Student: The target is the archaeal 30S ribosomal protein S9: MSSSSMMELYPGARKTARAVAVISEGKGRVWINNTPLEIIEPEVARYIILTPLILAGDARDKVDLKVKVEGGGVIGQALASAIAIARALTGYAKGKREVKDHPLPKNVREEIKKRIIEYDRHLLIGDPRQKEPKKFGGPGARRRRQKSYR

The starting binder is: DKKLAKLIAKFLPKMMKALAKYIEEYAEKIEEGDDDDEDEEEEFKEGVSVMLKRIARHMKLLAKYLYNQ

Modelled complex:
Amino acid sequence: MSSSSMMELYPGARKTARAVAVISEGKGRVWINNTPLEIIEPEVARYIILTPLILAGDARDKVDLKVKVEGGGVIGQALASAIAIARALTGYAKGKREVKDHPLPKNVREEIKKRIIEYDRHLLIGDPRQKEPKKFGGPGARRRRQKSYR
Amino acid sequence: DKKLAKLIAKFLPKMMKALAKYIEEYAEKIEEGDDDDEDEEEEFKEGVSVMLKRIARHMKLLAKYLYNQ
């Protein structure tokens, strides 16, 4: 990124996966790690990522989105990317200051935010659940180490 | 409202097809021999769970639109 460019970054996370989205005025193009969304595999990951874009409706066609994601598995990365995209579309988590230079007007961003919250609020606020570490000894060890004190 | 419902109706069958393909591909992997990797199985279960929830939410939104007509 050049020193003359200022871009707002919108983070998303799921378990160990971390994503960052950048939104700009455009024609509805979306890239995940430099891969167009339309060819992402498996298809379930594609539709997981696509959900906030569906909820954006016509506004999707007025913006471009670039997402960088790392960590976790394929499904976790798709979920983290979806959260990052949802936050980028709405300008979410900018704190209390006004969002400047966002390609979507405030009224459009608020409408998208309302749709997303009604659909699944975790797309904006994330899911703080952390996957428990694997236990030693494989599957059988879990049954021998029951938490039965209650 | 109505525009959103049309988009949801457009993508719902595509999501169902994608989920079915995901399940078939995993089943084929099991049939080819050995896929008892706990991490891969957990990722598959998560993918199925997320997609089922998303499909259900799409269905609820579509039903809501139909009741408001």
């Amino acid at each position: 990124m050049s020193s003359s460019s200022m871009m707002e970054l919108y983070p998303g996370a799921r378990k160990t996966a971390r994503a960052v989205a950048v939104i700009s005025e455009g024609k509805g193009r979306v890239w995940i790690n430099n891969t167009p969304l339309e060819i992402i595999e498996p298809e379930v990951a594609r539709y997981i990522i696509l959900t906030p874009l569906i909820l954006a409706g016509d506004a999707r066609d007025k913006v471009d989105l670039k997402v960088k994601v790392e960590g976790g598995g394929v499904i976790g990365q798709a979920l983290a990317s979806a959260i990052a995209i949802a936050r980028a579309l709405t300008g979410y988590a900018k704190g209390k200051r006004e969002v400047k230079d966002h390609p979507l007007p405030k009224n459009v961003r608020e409408e998208i935010k309302k749709r997303i919250i009604e659909y699944d609020r975790h797309l904006l606020i994330g899911d703080p659940r952390q996957k428990e570490p694997k236990k030693f000894g494989g599957p059988g060890a879990r049954r021998r180490r029951q938490k039965s004190y209650r | 409202d109505k525009k959103l419902a049309k988009l949801i109706a457009k993508f719902l069958p595509k999501m169902m097809k994608a989920l079915a393909k995901y399940i078939e591909e995993y089943a084929e992997k099991i049939e080819e021999g050995d896929d008892d990797d706990e991490d891969e199985e957990e990722e598959f279960k998560e993918g199925v769970s997320v997609m089922l929830k998303r499909i259900a939410r799409h269905m609820k939104l579509l039903a809501k639109y139909l009741y408001n007509q």

Tutor: All the structures and binding changes we discuss are a computational model's predictions, not experimental observations.

Student: What happens in the first round, with E43L/R54F?

Tutor: The pair is a predicted loss, so the starting design remains our reference, the best so far. Both swaps sit in the binder's second helix. E43 hydrogen-bonds to the backbone of the target's V74, which leucine cannot do with its side chain. F54 lies against the target's I48, T51 and Y119 but gives up arginine's hydrogen bonds to T51 and the I48 backbone. Either polar loss could be responsible.

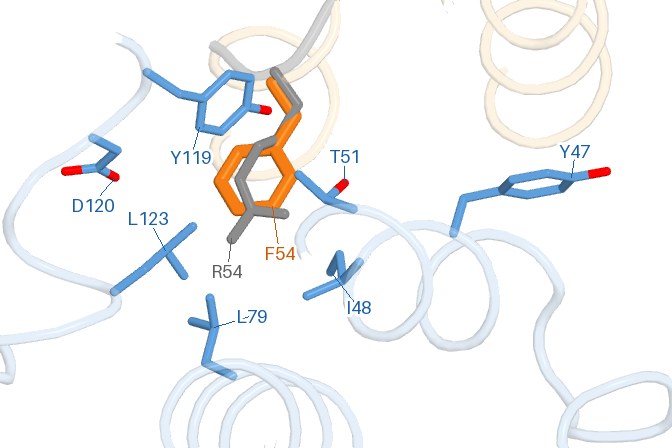
R54F beside the target's I48, T51 and Y119, with the old side chain gray, the new one orange and target residues blue. Dashes in these pictures mark polar contacts in a single prediction; some don't hold up in repeat predictions, and the text doesn't count them.

Student: And L4M/R54E?

Tutor: This design is predicted to bind more tightly and becomes the reference. In the first helix, M4 keeps leucine's contact with the target's R115 but not L55. E54 preserves the hydrogen bond to the target's T51, and the binder's R57 now forms a salt bridge with the target's D120. Removing a nearby positive charge may help R57 settle there, though neither swap is tested alone.

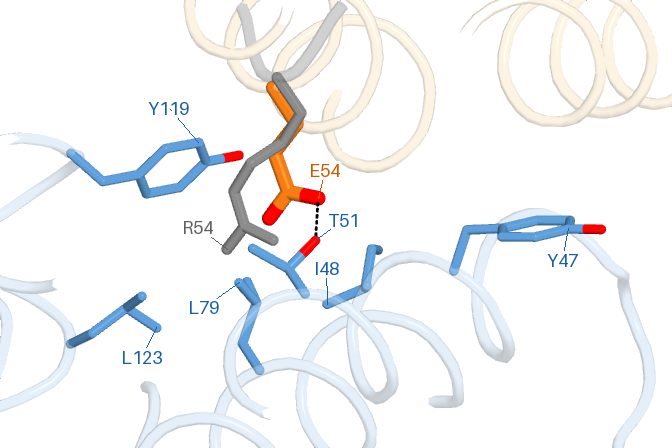
R54E with the target's I48, T51 and Y119.

Student: What about L7R/E41K?

Tutor: It gives a predicted gain, and both swaps carry forward. In the first helix, L7 touched the target's I54, whereas R7 reaches its G57 and forms a salt bridge with its D58. Binder position 41 has no lasting contact before or after. The new charge pair is the likelier explanation, but an indirect effect of K41 is possible.

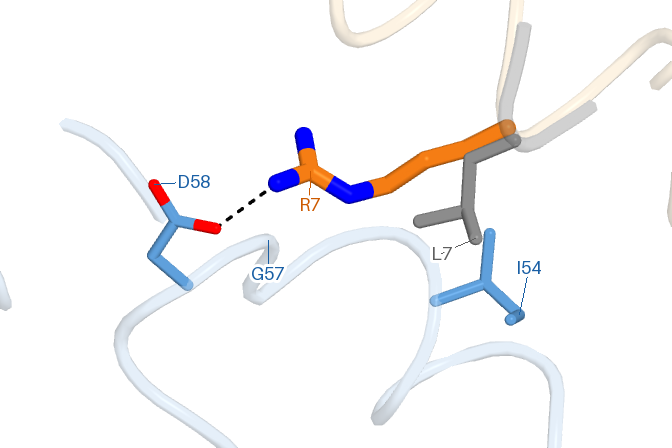
L7R near the target's I54, G57 and D58.

Student: How does M4K/K14P fare?

Tutor: The predicted effect is negative. In the current reference, M4 rests against the target's L55 and R115. Lysine leaves both, perhaps repelled by the arginine. P14 still touches the target's Y47, but proline tends to disrupt helices, and the binder's F11 loses its own contact with Y47.

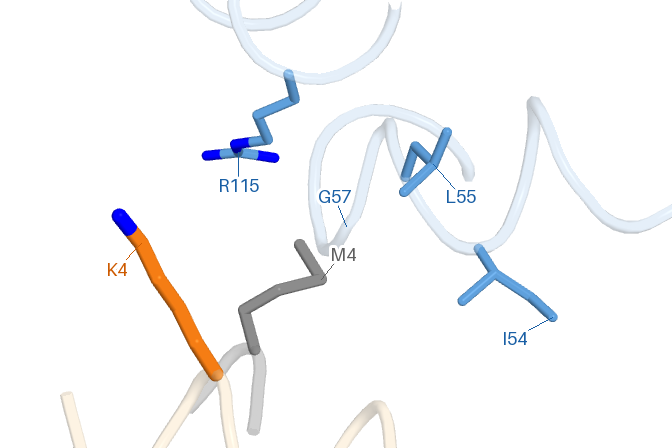
M4K near the target's L55 and R115.

Student: What does K53R/H58S do?

Tutor: Predicted binding is essentially unchanged, so we keep the reference. Neither lysine nor arginine at binder position 53 engages the target. H58 touches the target's T51 and hydrogen-bonds to its Y119, while the smaller serine only grazes Y119. That histidine seems dispensable, although a new contact between the binder's F11 and T51 may compensate.

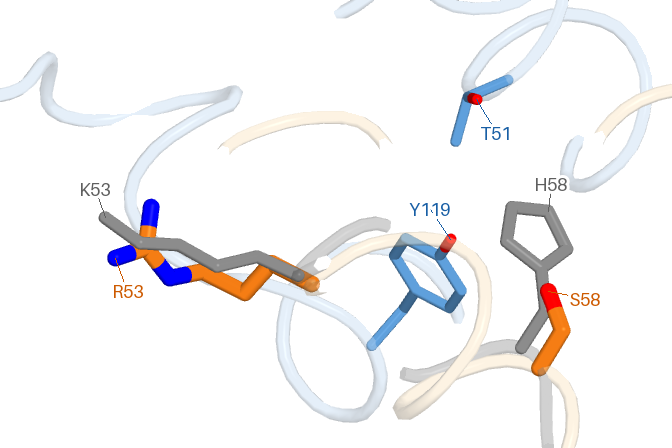
H58S and K53R, with the target's T51 and Y119.

Student: And V50M/R57W?

Tutor: That brings a large predicted loss. In the second helix, V50 fits against the target's I48, I75 and L79, but the longer methionine keeps only L79. W57 stays against the target's Y119 yet cannot replace arginine's salt bridge to D120. Both a hydrophobic fit and a charge pair suffer, and we cannot say which costs more.

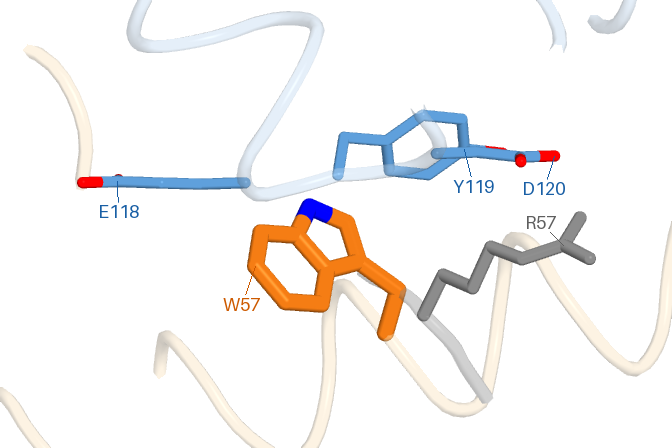
R57W beside the target's E118, Y119 and D120.

Student: What comes of E46P/Y65F?

Tutor: The binder is predicted to bind much more weakly. Its E46 forms salt bridges with the target's R14 and K15 and leans on I75. Proline removes the charge, hardly reaches I75 and may distort the second helix. The binder's Y65 only brushed the target's R115 and E118, and F65 makes no regular contact, so position 46 is the stronger suspect.

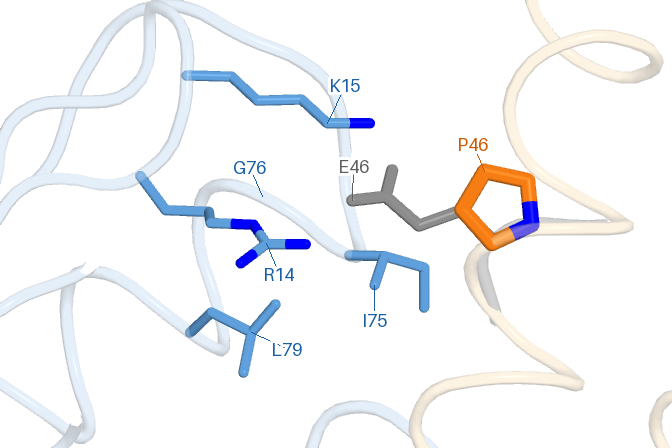
E46P near the target's R14, K15 and I75.

Student: How about G47S/E54L?

Tutor: The result is a predicted loss. The binder's S47 makes fuller contact with the target's I75 than glycine did. L54 lies against the target's I48 and Y119 but lacks glutamate's hydrogen bond to T51. The binder's E43 also slips off the target's G73, so crowding from serine could contribute alongside the missing bond.

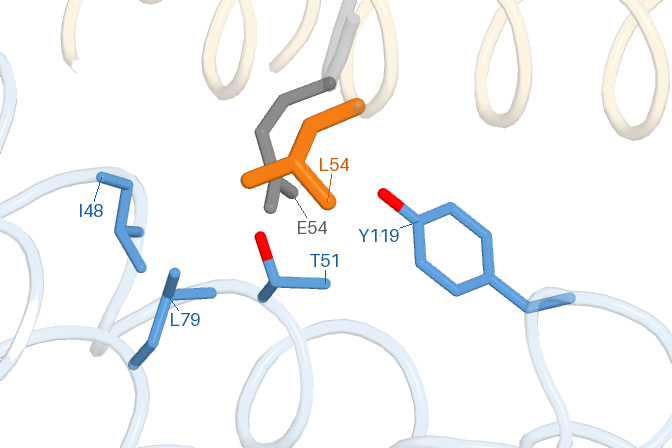
E54L with the target's I48, T51 and Y119.

Student: What about E43W/E54Y?

Tutor: Here the predicted effect is negative. The binder's E43 hydrogen-bonds to the backbone of the target's V74 and I75, while tryptophan merely touches G73. Y54 covers the target's I48, T51 and Y119 but makes no hydrogen bond to T51. Large rings seem to be poor substitutes for well-placed polar groups at one or both sites.

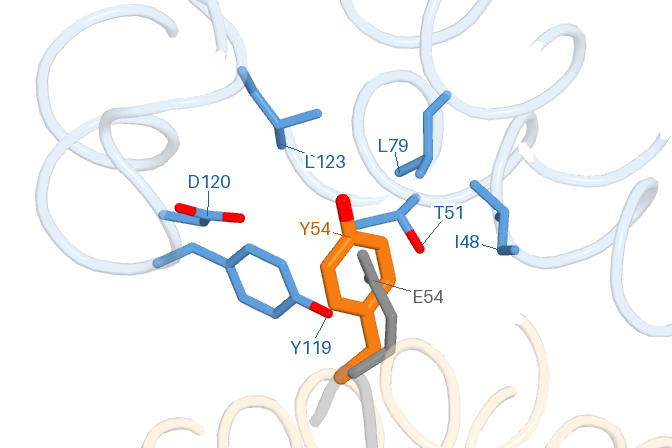
E54Y among the target's I48, T51 and Y119.

Student: And R7Q/Y22N?

Tutor: Predicted binding falls sharply. Neutral Q7 loses arginine's salt bridge to the target's D58 and finds no replacement. Further along the first helix, Y22 spans the target's P42 and V44, whereas the small, polar asparagine reaches only V44. Contacts weaken at both ends of that helix, which may explain the size of the loss.

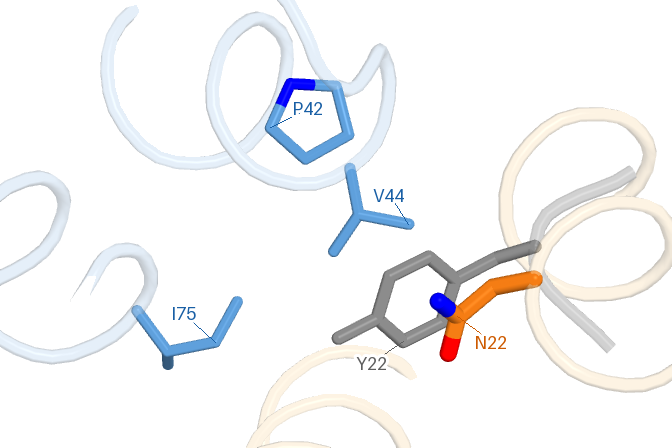
Y22N beside the target's P42 and V44.

Student: What does M4F/E54F give?

Tutor: This variant is predicted to bind more weakly. F4 retains methionine's contacts with the target's L55 and R115. F54 touches the target's I48, T51 and Y119, but the hydrogen bond to T51 disappears, as does the salt bridge from the binder's R57 to the target's D120. That points toward position 54, without clearing F4.

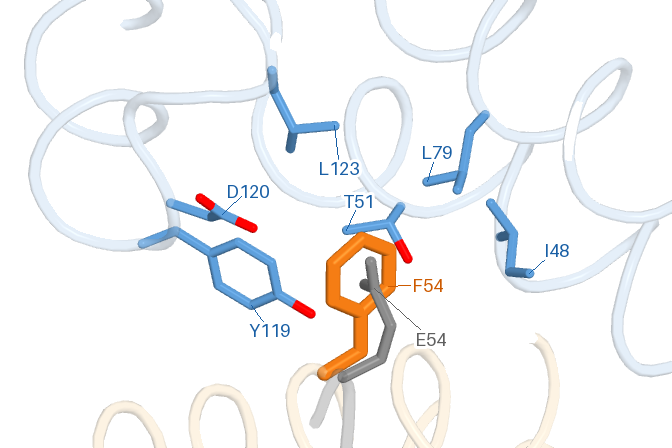
E54F with the target's T51, Y119 and D120.

Student: And M4I/K14I?

Tutor: The predicted loss is large. I4 keeps the target's R115 but misses L55, and I14 touches the target's Y47 as lysine did. The binder's M15 and A18 lose contact with the target's Y47 and V44, respectively. Isoleucine, branched close to the backbone, may fit this helix poorly, but these modest contact changes do not account for so steep a drop.

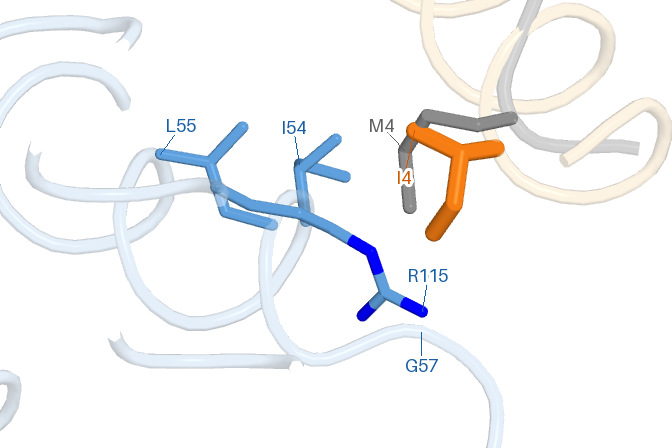
M4I near the target's L55 and R115.

Student: What happens with P13G/K64L?

Tutor: There is no appreciable predicted change, and the reference stays. Binder position 13 is out of contact with either residue. Late in the second helix, K64 forms a salt bridge with the target's E118, which leucine only skims. That peripheral charge pair appears to matter little, unless replacing the proline offsets its loss.

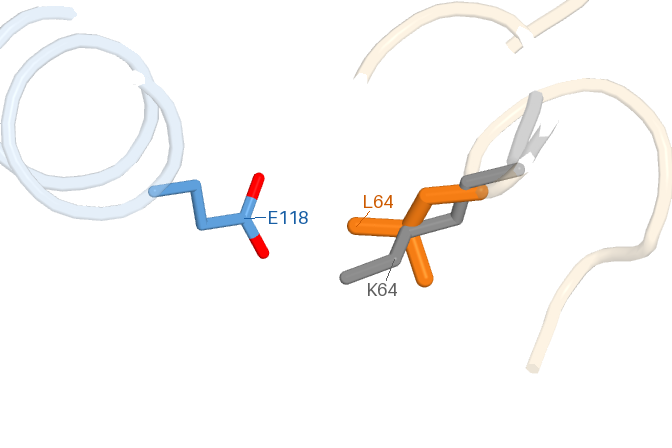
K64L beside the target's E118.

Student: How does R7K/E43Y do?

Tutor: It comes out as a predicted loss. K7 keeps the positive charge and still touches the target's G57, but the salt bridge to D58 is gone, perhaps because lysine has less reach. The binder's Y43 touches the target's G73 and, like leucine and tryptophan before it, loses the hydrogen bonding to that stretch of backbone.

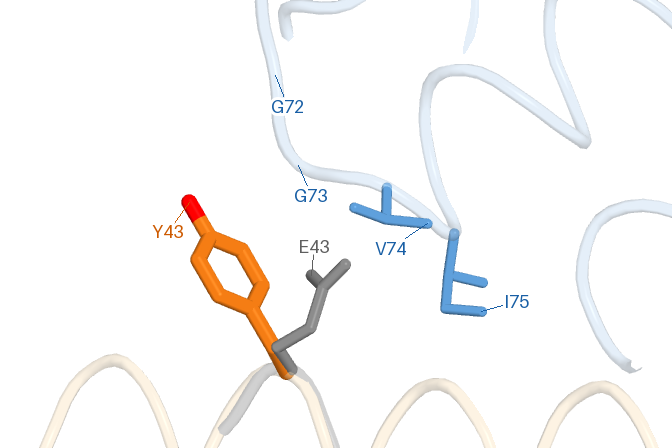
E43Y near the target's G73, V74 and I75.

Student: What about E46L/G47F?

Tutor: The predicted effect is negative. The binder's L46 keeps contact with the target's I75 but gives up the salt bridges to R14 and K15. F47 spreads across the target's P42, V44, A45, I48, V74 and I75, while the binder's A18, Y22 and E43 each lose contact with part of that region. The ring may be wedging its neighbors away, so added contact need not help.

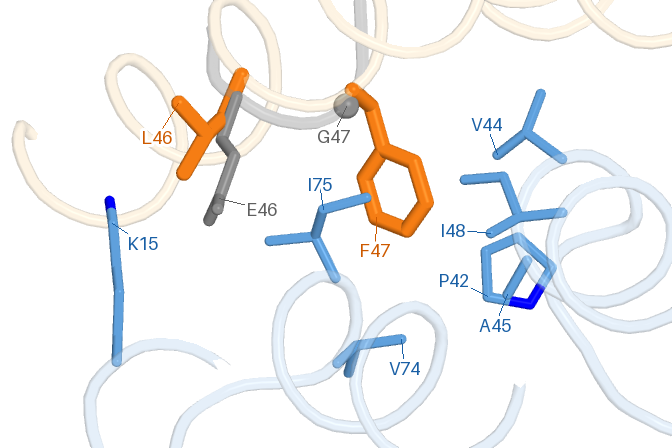
G47F and E46L, with the target's K15, V44, I48 and I75.

Student: And A18V/K21R?

Tutor: This pair yields a predicted gain and becomes the reference. In the first helix, V18 meets the same target residues as alanine, E43, V44 and Y47, and may fill the space better. K21 scarcely reached the target's E43, whereas R21 forms a salt bridge with it. Either swap or both could be helping.

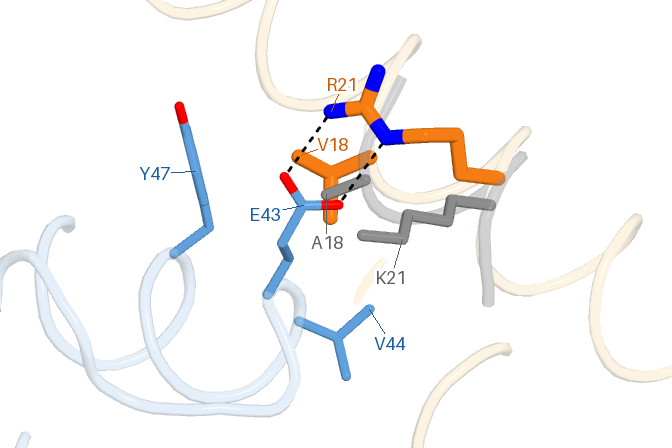
A18V and K21R beside the target's E43, V44 and Y47.

Student: Which design comes out best overall?

Tutor: The one carrying L4M/R54E, L7R/E41K and A18V/K21R. It has a confidently modelled interface and is predicted to bind much more tightly than the start: DKKMAKRIAKFLPKMMKVLARYIEEYAEKIEEGDDDDEDEKEEFKEGVSVMLKEIARHMKLLAKYLYNQ

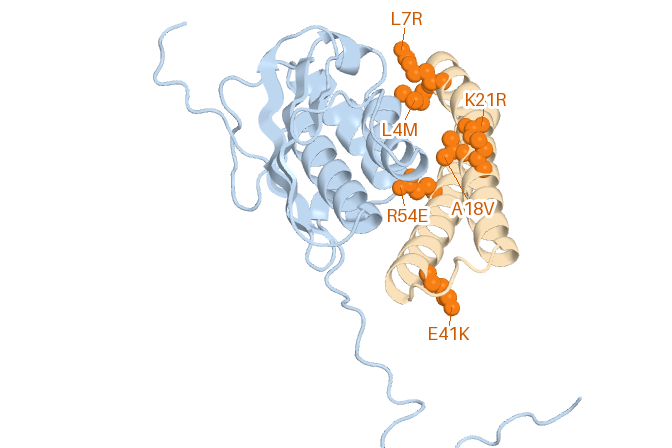
The whole final complex, with the target pale blue, the binder pale orange and side chains that differ from the start as orange spheres.

Student: So what does this target want from a binder?

Tutor: The predictions favor two helices with a hydrophobic middle and well-placed polar groups around it, though paired swaps make each position's share an inference. The binder's F11, V18, Y22, V50 and M51 cover the target's V44, Y47, I48, L50, I54 and L79, while M4 rests on its L55 and R115.

Arginines at binder positions 7, 21 and 57 suit the target's D58, E43 and D120, respectively. Glutamate is favored at binder position 43 for the target's V74 and I75 backbone, at 46 for its R14 and K15, and at 54 for its T51. Binder positions 13, 53, 58 and 64 look more tolerant.

The predictions argue against replacing those glutamates with hydrophobic or aromatic side chains, enlarging the binder's G47 or V50, shrinking its Y22, putting lysine or isoleucine at position 4, or introducing proline where the helices meet the target.